# A minibinder against a Complex 1 LYR domain protein, edit by edit

The surface covered by this binder is mostly helical and brings together two stretches of the target chain, mixing aromatic and aliphatic side chains with polar and charged ones. The target is a Complex 1 LYR protein domain-containing protein from Endopterygota.

Target sequence: MSTRRQAIVLYRNLLRESEKLPSYNFRMYAARKIRDTFRANKTIRDFEEIDRQMATGKQNLELIRRQVIIGHLYTTEKLVIENKKTLKPSDD

Starting binder, 66 residues in three helices: DPEYEAMSISELEENIRNAEAYIRFLERFSRRTSDELLAEDERELAGIAQASLAEARAVLARKRAQ

Modelled complex:
Amino acid sequence: MSTRRQAIVLYRNLLRESEKLPSYNFRMYAARKIRDTFRANKTIRDFEEIDRQMATGKQNLELIRRQVIIGHLYTTEKLVIENKKTLKPSDD
Amino acid sequence: DPEYEAMSISELEENIRNAEAYIRFLERFSRRTSDELLAEDERELAGIAQASLAEARAVLARKRAQ
Repeated sequence: MSTRRQAIVLYRNLLRESEKLPSYNFRMYAARKIRDTFRANKTIRDFEEIDRQMATGKQNLELIRRQVIIGHLYTTEKLVIENKKTLKPSDD
Repeated sequence: DPEYEAMSISELEENIRNAEAYIRFLERFSRRTSDELLAEDERELAGIAQASLAEARAVLARKRAQ
């Protein structure tokens, strides 16, 4: 009961964080993987296996959060490159 | 993938270009970072994203043949 609620919260957090990824291909892949894993986990009745799957899900959430940060670095790098293209070298 | 099938040729081309640029960034990032666990994560994710990219390329090829 509490574990089922925790799983639903984790599923929601995974999807919400995956929406922040900068690449549509990554967002789509992550969302598909998250939905498939949640569906597969619905039938698990063994409490020890449920705990293992919850721990795996929390690890995946932290991985996605790291990927969101790295995606921000990518976006920043892309903006710097575009700004260099608009700068005129002779202004100095 | 039904979302790729719903994209126009132009949308697919842009999606593929953006994915390729991001994958190249991840590969550069993994080479530059001193955090070995993070670098390994980035290499694995870039490889996995290649499968989604291959799917997008297959859809594009089919649309161009029509």

All structures and binding effects here were predicted by computation, not measured. Each round edited the best design so far, called the reference, and was compared with it. Edits came in pairs, so neither partner alone can be assigned the outcome.

## Round 1: Leu38→Met/Glu42→Arg

Our calculations indicated that Leu38→Met/Glu42→Arg disfavored complex formation. In the binder's third helix, Leu38 had rested against target Arg66, while Glu42 hydrogen-bonded to target Gln67 and touched Ile70. The variant could not be placed reliably, so repulsion between the new arginine and target Arg66 is only a possible cause. The starting design remained the reference.

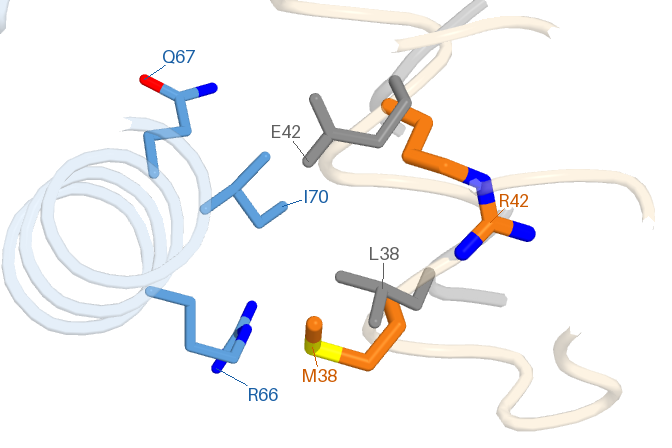
Leu38→Met/Glu42→Arg beside target Arg66, Gln67 and Ile70, with old side chains gray, new ones orange and target residues blue. Each close-up shows one of several predicted models, with close polar atoms joined by dashes; only those that persist from model to model count as bonds in the text.

## Round 2: Ala49→Gly/Ser52→Leu

The model's output for Ala49→Gly/Ser52→Leu was greatly improved binding. Ser52, in the third helix, had only grazed target Asn25 and Met28; leucine settled against Asn25 and Tyr29. Glycine gave up most of Ala49's contact with target Phe26, but binder Leu45 and Ile48 now reached that ring, with Leu45 leaving target Leu63. Trimming one side chain and enlarging another plausibly seated the helix better. This variant became the reference.

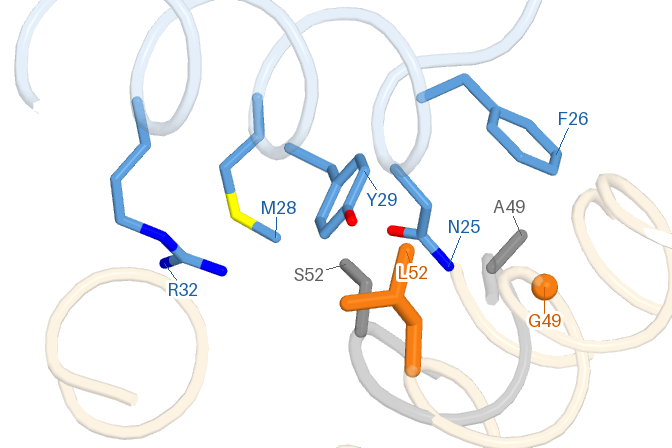
Ala49→Gly/Ser52→Leu with target Asn25, Phe26, Met28 and Tyr29.

## Round 3: Tyr22→Gln/Phe25→Trp

Introducing Tyr22→Gln/Phe25→Trp into the second helix lowered predicted affinity. Tyr22 had lain against target Pro22, Ser23, Phe26 and Tyr74; glutamine kept the aromatic neighbors and hydrogen-bonded to Ser23, but lost Pro22. Tryptophan retained Phe25's contacts with target Ile70, Leu73 and Tyr74 and added a hydrogen bond to Glu77. Elsewhere, binder Ile48 lost target Phe26, and binder Glu3 its salt bridge. The new hydrogen bonds apparently did not repay the losses, and the reference stood.

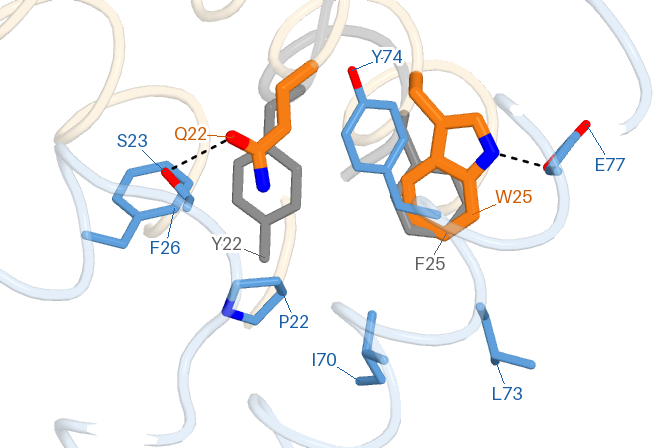
Tyr22→Gln/Phe25→Trp with target Pro22, Ser23, Phe26, Tyr74 and Glu77.

## Round 4: Tyr4→Asn/Ile48→Glu

The Tyr4→Asn/Ile48→Glu form was predicted to grip the target far less tightly. Tyr4, in the first helix, had hydrogen-bonded to target Asn25 and covered Met28, while binder Ile48 met target Phe26 and Tyr29. No dependable arrangement emerged for the variant. Removing a ring and putting a charge beside aromatic residues could both have been costly. Neither edit was kept.

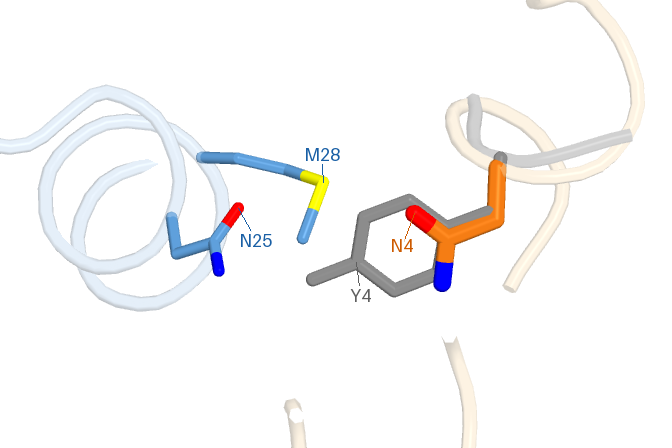
Tyr4→Asn, laid onto the earlier design's pose, near target Asn25 and Met28.

## Round 5: Phe25→Leu/Leu45→Ile

The thing to know about Phe25→Leu/Leu45→Ile is that it greatly weakened the modelled interaction. Binder Phe25 had spanned target Ile70, Leu73 and Tyr74, and binder Leu45 had met target Phe26 and Gln67. The variant's placement was uncertain, and it was dropped. Both edits preserved hydrophobic character, which suggests that size and branching mattered too.

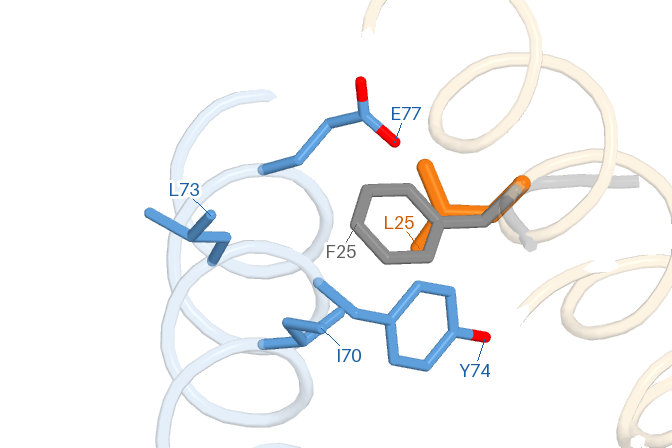
Phe25→Leu, laid onto the earlier design's pose, near target Ile70, Leu73, Tyr74 and Glu77.

## Round 6: Glu3→Gln/Glu42→Asp

Our calculations indicated that Glu3→Gln/Glu42→Asp was roughly neutral toward complex formation. In the first helix, Gln3 lost the salt bridge to target Arg32, kept Met28 and gained Tyr24. Binder Asp42 preserved the hydrogen bond to target Gln67 and traded contact with Ile70 for a salt bridge to Arg66. Gains and losses may have cancelled, or each may have mattered little. The reference was unchanged.

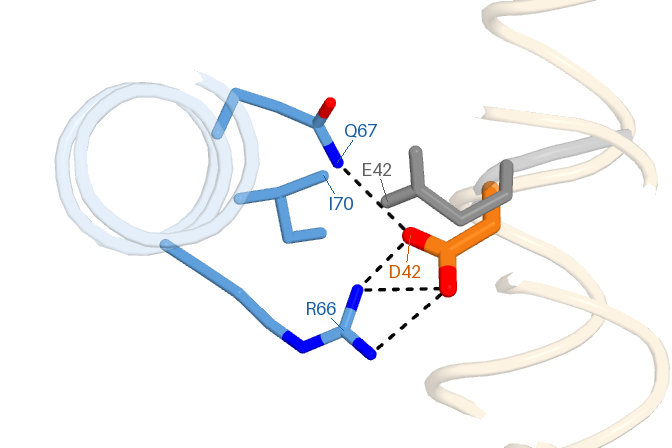
Glu42→Asp with target Arg66, Gln67 and Ile70.

## Round 7: Glu3→Arg/Tyr22→Glu

For Glu3→Arg/Tyr22→Glu, the model returned severely impaired binding. Arginine reversed a charge that had paired with target Arg32, and glutamate replaced the ring lying against target Pro22, Phe26 and Tyr74. Repulsion and the cost of burying an acid are reasonable suspects, though there was no trustworthy structure to check. The pair was discarded.

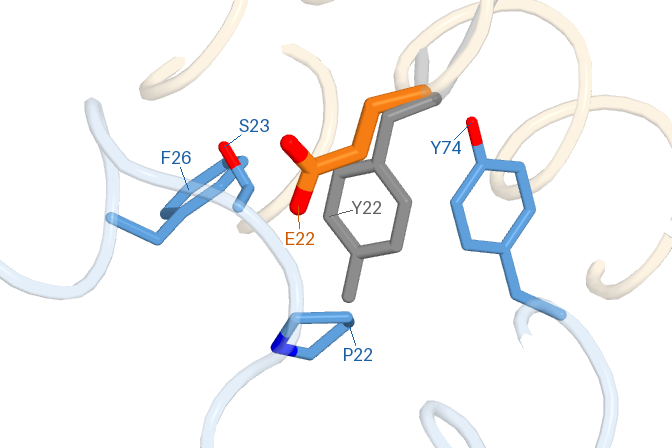
Tyr22→Glu, laid onto the earlier design's pose, near target Pro22, Ser23, Phe26 and Tyr74.

## Round 8: Tyr4→Thr/Ala19→Tyr

Introducing Tyr4→Thr/Ala19→Tyr sharply lowered predicted affinity. Threonine was probably too short to reproduce Tyr4's contacts with target Asn25 and Met28. Ala19, in the second helix, had only brushed target Asn25, but light contact does not guarantee room for a ring. The bound geometry was unresolved, and the reference stayed.

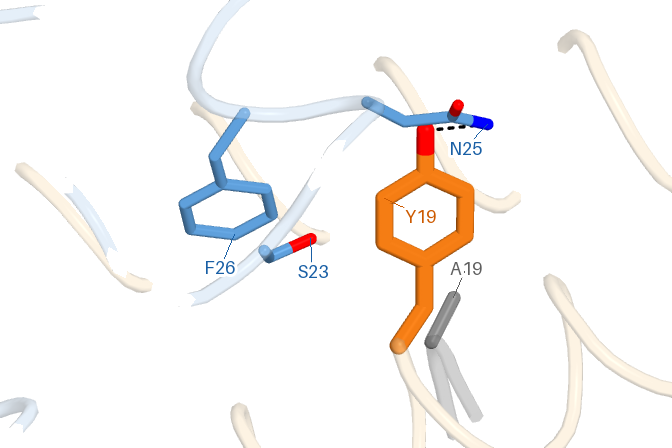
Ala19→Tyr with target Ser23, Asn25 and Phe26.

## Round 9: Ala21→Glu/Glu42→Ala

The Ala21→Glu/Glu42→Ala form was predicted to grip the target more tightly. In the second helix, Glu21 lay against target Tyr74, which alanine had scarcely reached. Ala42 surrendered the hydrogen bond to target Gln67 and most contact with Ile70. Meanwhile, binder Leu37 and Leu38 gained target Arg66, and binder Phe25 lost target Ile70. The lost bond may have been worth little, since polar groups must shed water to pair. Both edits entered the reference.

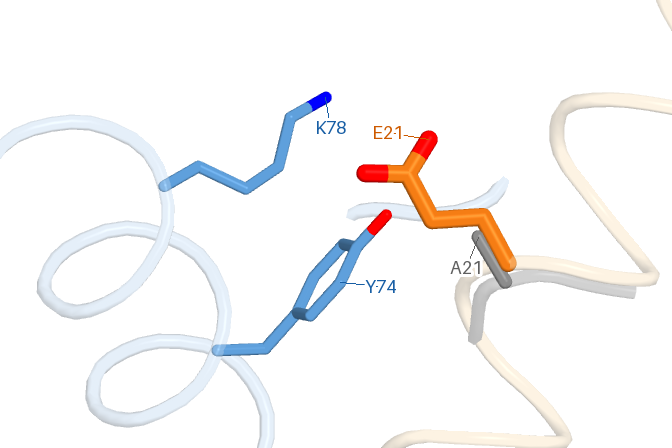
Ala21→Glu with target Tyr74 and Lys78.

## Round 10: Asp1→Tyr/Asn15→Trp

The main point about Asp1→Tyr/Asn15→Trp is that it greatly weakened the computed interaction. At the binder's N-terminus, tyrosine still touched target Arg32 but lost the salt bridge and the contact with Met28. In the second helix, Trp15 lay against target Asn25, replacing Asn15's hydrogen bond with one involving backbone. Binder Tyr4 lost its hold on that same asparagine, perhaps crowded out by the indole. The reference was retained.

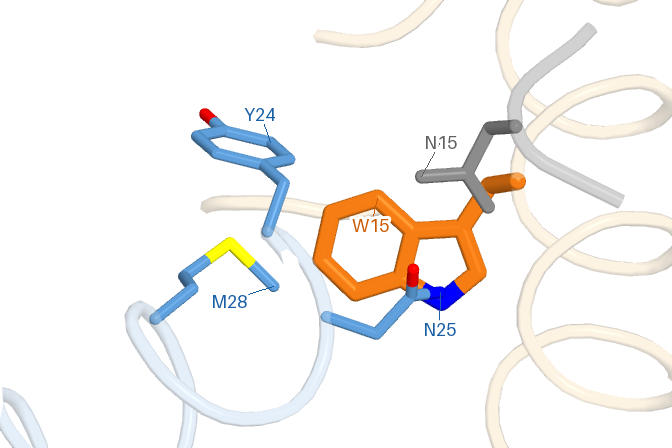
Asn15→Trp with target Tyr24, Asn25 and Met28.

## Round 11: Leu37→Glu/Ala42→Met

Our calculations indicated that Leu37→Glu/Ala42→Met strongly disfavored complex formation. Leu37, in the third helix, had leaned on target Arg66; glutamate hardly reached it, despite the opposite charge. Arginine also offers a hydrocarbon stem, which leucine may have suited. Met42 added contact with target Ile70, so the contacts only partly explain such a large decline. Neither edit was carried forward.

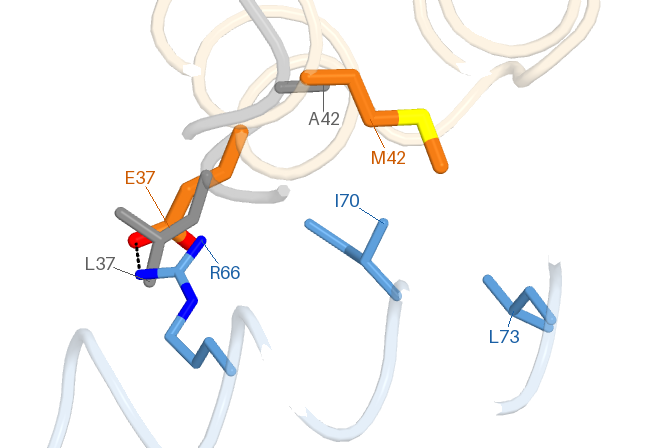
Leu37→Glu/Ala42→Met with target Arg66, Ile70 and Leu73.

## Round 12: Glu21→Asp/Phe25→Met

Model output for Glu21→Asp/Phe25→Met showed much poorer binding. The shorter Asp21 nearly lost target Tyr74. Met25 touched only that tyrosine, whereas Phe25 in the reference also reached target Leu73 and Glu77. Thinner coverage of this target helix was the likely cost, and the variant was set aside.

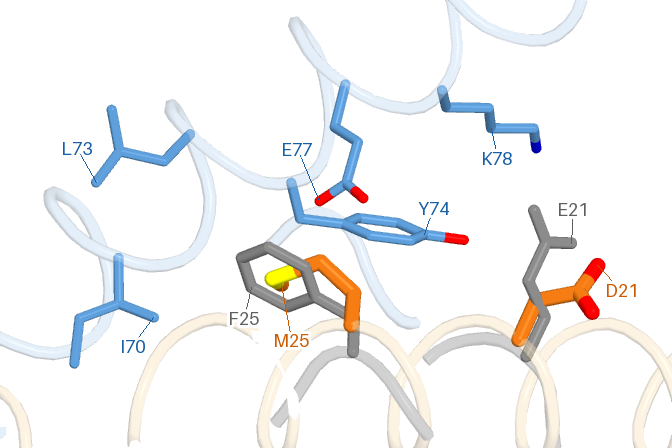
Glu21→Asp/Phe25→Met with target Leu73, Tyr74, Glu77 and Lys78.

## Round 13: Asp1→Arg/Tyr22→Asn

Introducing Asp1→Arg/Tyr22→Asn lowered the expected affinity. Arg1 stayed against target Met28 but put a positive charge near Arg32, where there had been a salt bridge. Binder Asn22 kept target Tyr74 while losing Pro22, Ser23 and Phe26, so it no longer bridged the two stretches of the site. Either change could have hurt, and the reference stood.

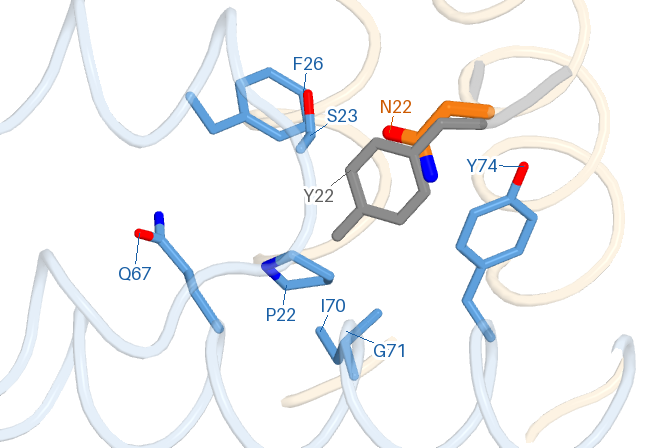
Tyr22→Asn with target Pro22, Ser23, Phe26 and Tyr74.

## Round 14: Tyr22→Met/Asp41→Ser

The Tyr22→Met/Asp41→Ser form held the target far less tightly in the model. Methionine kept tyrosine's neighbors except target Ser23. In the third helix, Ser41 replaced the salt bridge to target Arg66 with a hydrogen bond and added a backbone-mediated one to Gln67. Among other shifts, binder Met7 left target Tyr24 and binder Glu21 left target Tyr74, suggesting a wider disturbance of the fit. The edits were dropped.

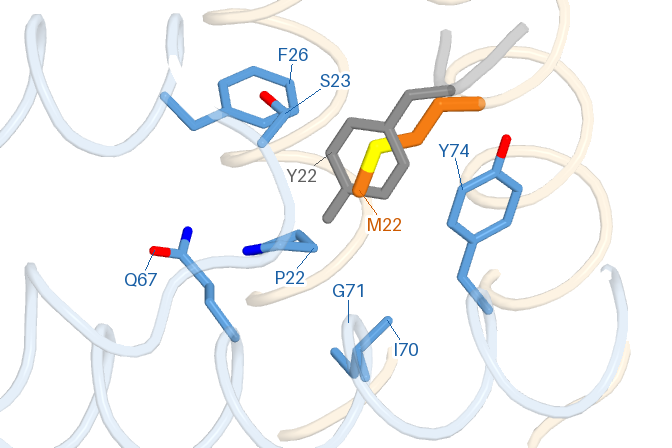
Tyr22→Met with target Pro22, Ser23, Phe26 and Tyr74.

## Round 15: Leu38→Val/Leu45→Thr

The thing to know about Leu38→Val/Leu45→Thr is that it greatly weakened the predicted interaction. Val38 kept target Ile70 but lost Arg66. Thr45 still met target Phe26 and Gln67, and even hydrogen-bonded to the latter. Both replacements are smaller, beta-branched and less comfortable in helices than leucine, which may have outweighed the added bond. The reference stayed.

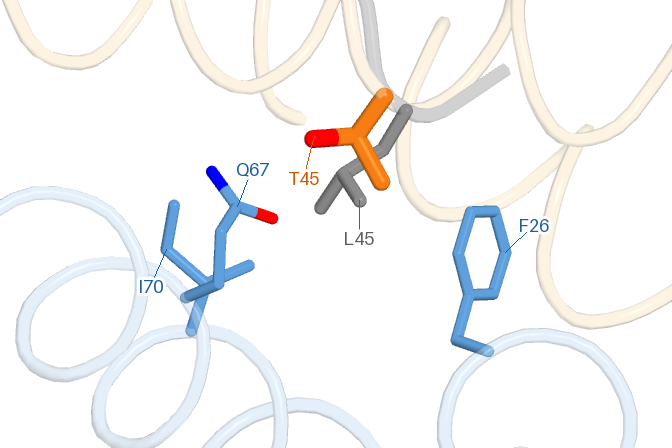
Leu45→Thr with target Phe26, Gln67 and Ile70.

## Round 16: Glu21→Trp/Tyr22→Leu

Our calculations indicated that Glu21→Trp/Tyr22→Leu strongly disfavored complex formation. Both original residues had touched target Tyr74, with Tyr22 extending to target Pro22, Ser23 and Phe26. The variant found no convincing placement and was not kept. Extra bulk next door presumably could not substitute for the tyrosine's flat ring.

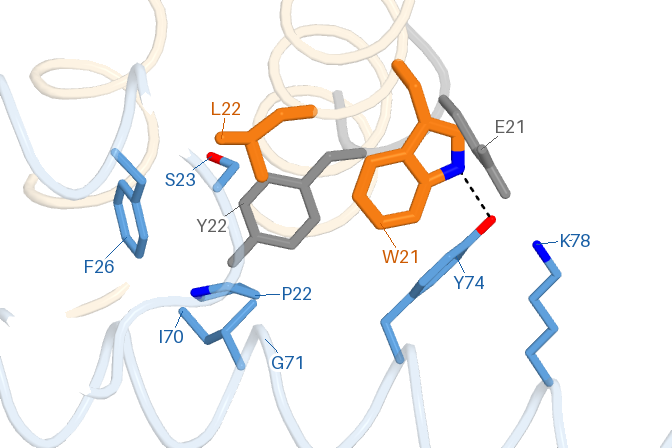
Glu21→Trp/Tyr22→Leu with target Pro22, Phe26, Tyr74 and Lys78.

## Round 17: Tyr22→Trp/Gly49→Val

For Tyr22→Trp/Gly49→Val, the model gave severely impaired binding. Both edits enlarged residues beside target Phe26, which Tyr22 had contacted and Gly49 had just skimmed. Crowding is a plausible cause, although the complex was too uncertain to show it. The reference was unchanged.

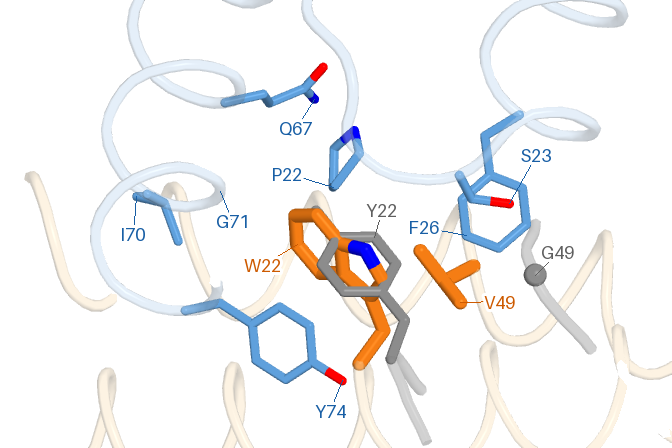
Tyr22→Trp/Gly49→Val with target Pro22, Ser23, Phe26 and Tyr74.

## Round 18: Glu3→Leu/Phe25→Lys

Introducing Glu3→Leu/Phe25→Lys sharply lowered computed affinity. Glu3 had rested on target Met28, and binder Phe25 on target Leu73, Tyr74 and Glu77. Lysine might in principle pair with that glutamate, but no reliable bound structure emerged. Losing the broad aromatic face may have mattered more, and neither edit was adopted.

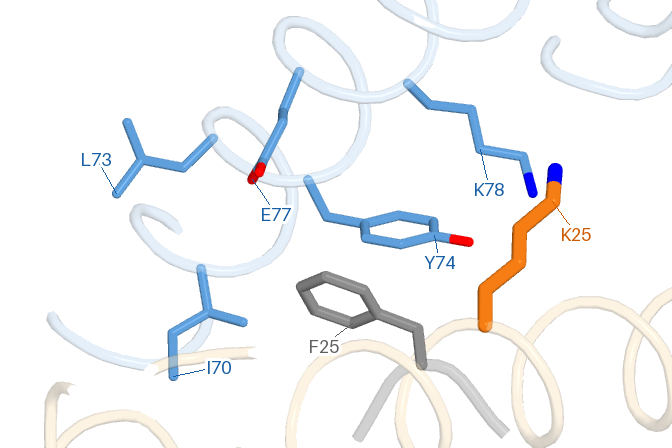
Phe25→Lys with target Ile70, Leu73, Tyr74 and Glu77.

## What this target wants from a binder

The best design came from round 9 and carried Ala21→Glu/Glu42→Ala/Ala49→Gly/Ser52→Leu. Its predicted binding was far better than the start's, and its interface was modelled with confidence.

Final sequence: DPEYEAMSISELEENIRNAEEYIRFLERFSRRTSDELLAEDARELAGIGQALLAEARAVLARKRAQ

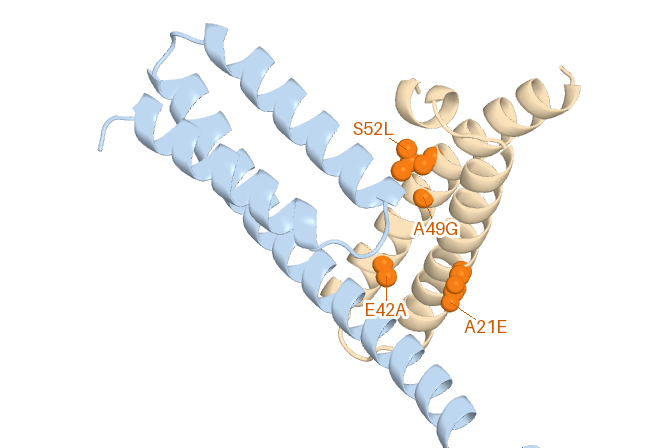
The whole final complex, with the target pale blue, the binder pale orange and side chains that differ from the start as orange spheres.

Within the limits of paired edits, the predictions favor an aromatic core on the binder's second helix: Tyr22 bridging target Phe26 and Tyr74, and Phe25 covering target Leu73 and Tyr74, with Glu21 alongside. On the third helix, they favor leucines at 37 and 38 against target Arg66, and Leu45, Ile48 and Leu52 around target Phe26 and Tyr29, with small residues at 42 and 49. They also favor keeping the polar partners: binder Tyr4 and Asn15 for target Asn25, and binder Asp1 and Asp41 for target Arg32 and Arg66, respectively.

The predictions argue against replacing binder Tyr4, Tyr22 or Phe25, swapping interface leucines for beta-branched or charged residues, adding large rings beside target Asn25, and placing positive charges near the target's arginines. They generally favor preserving a close nonpolar fit over trading it for another hydrogen bond.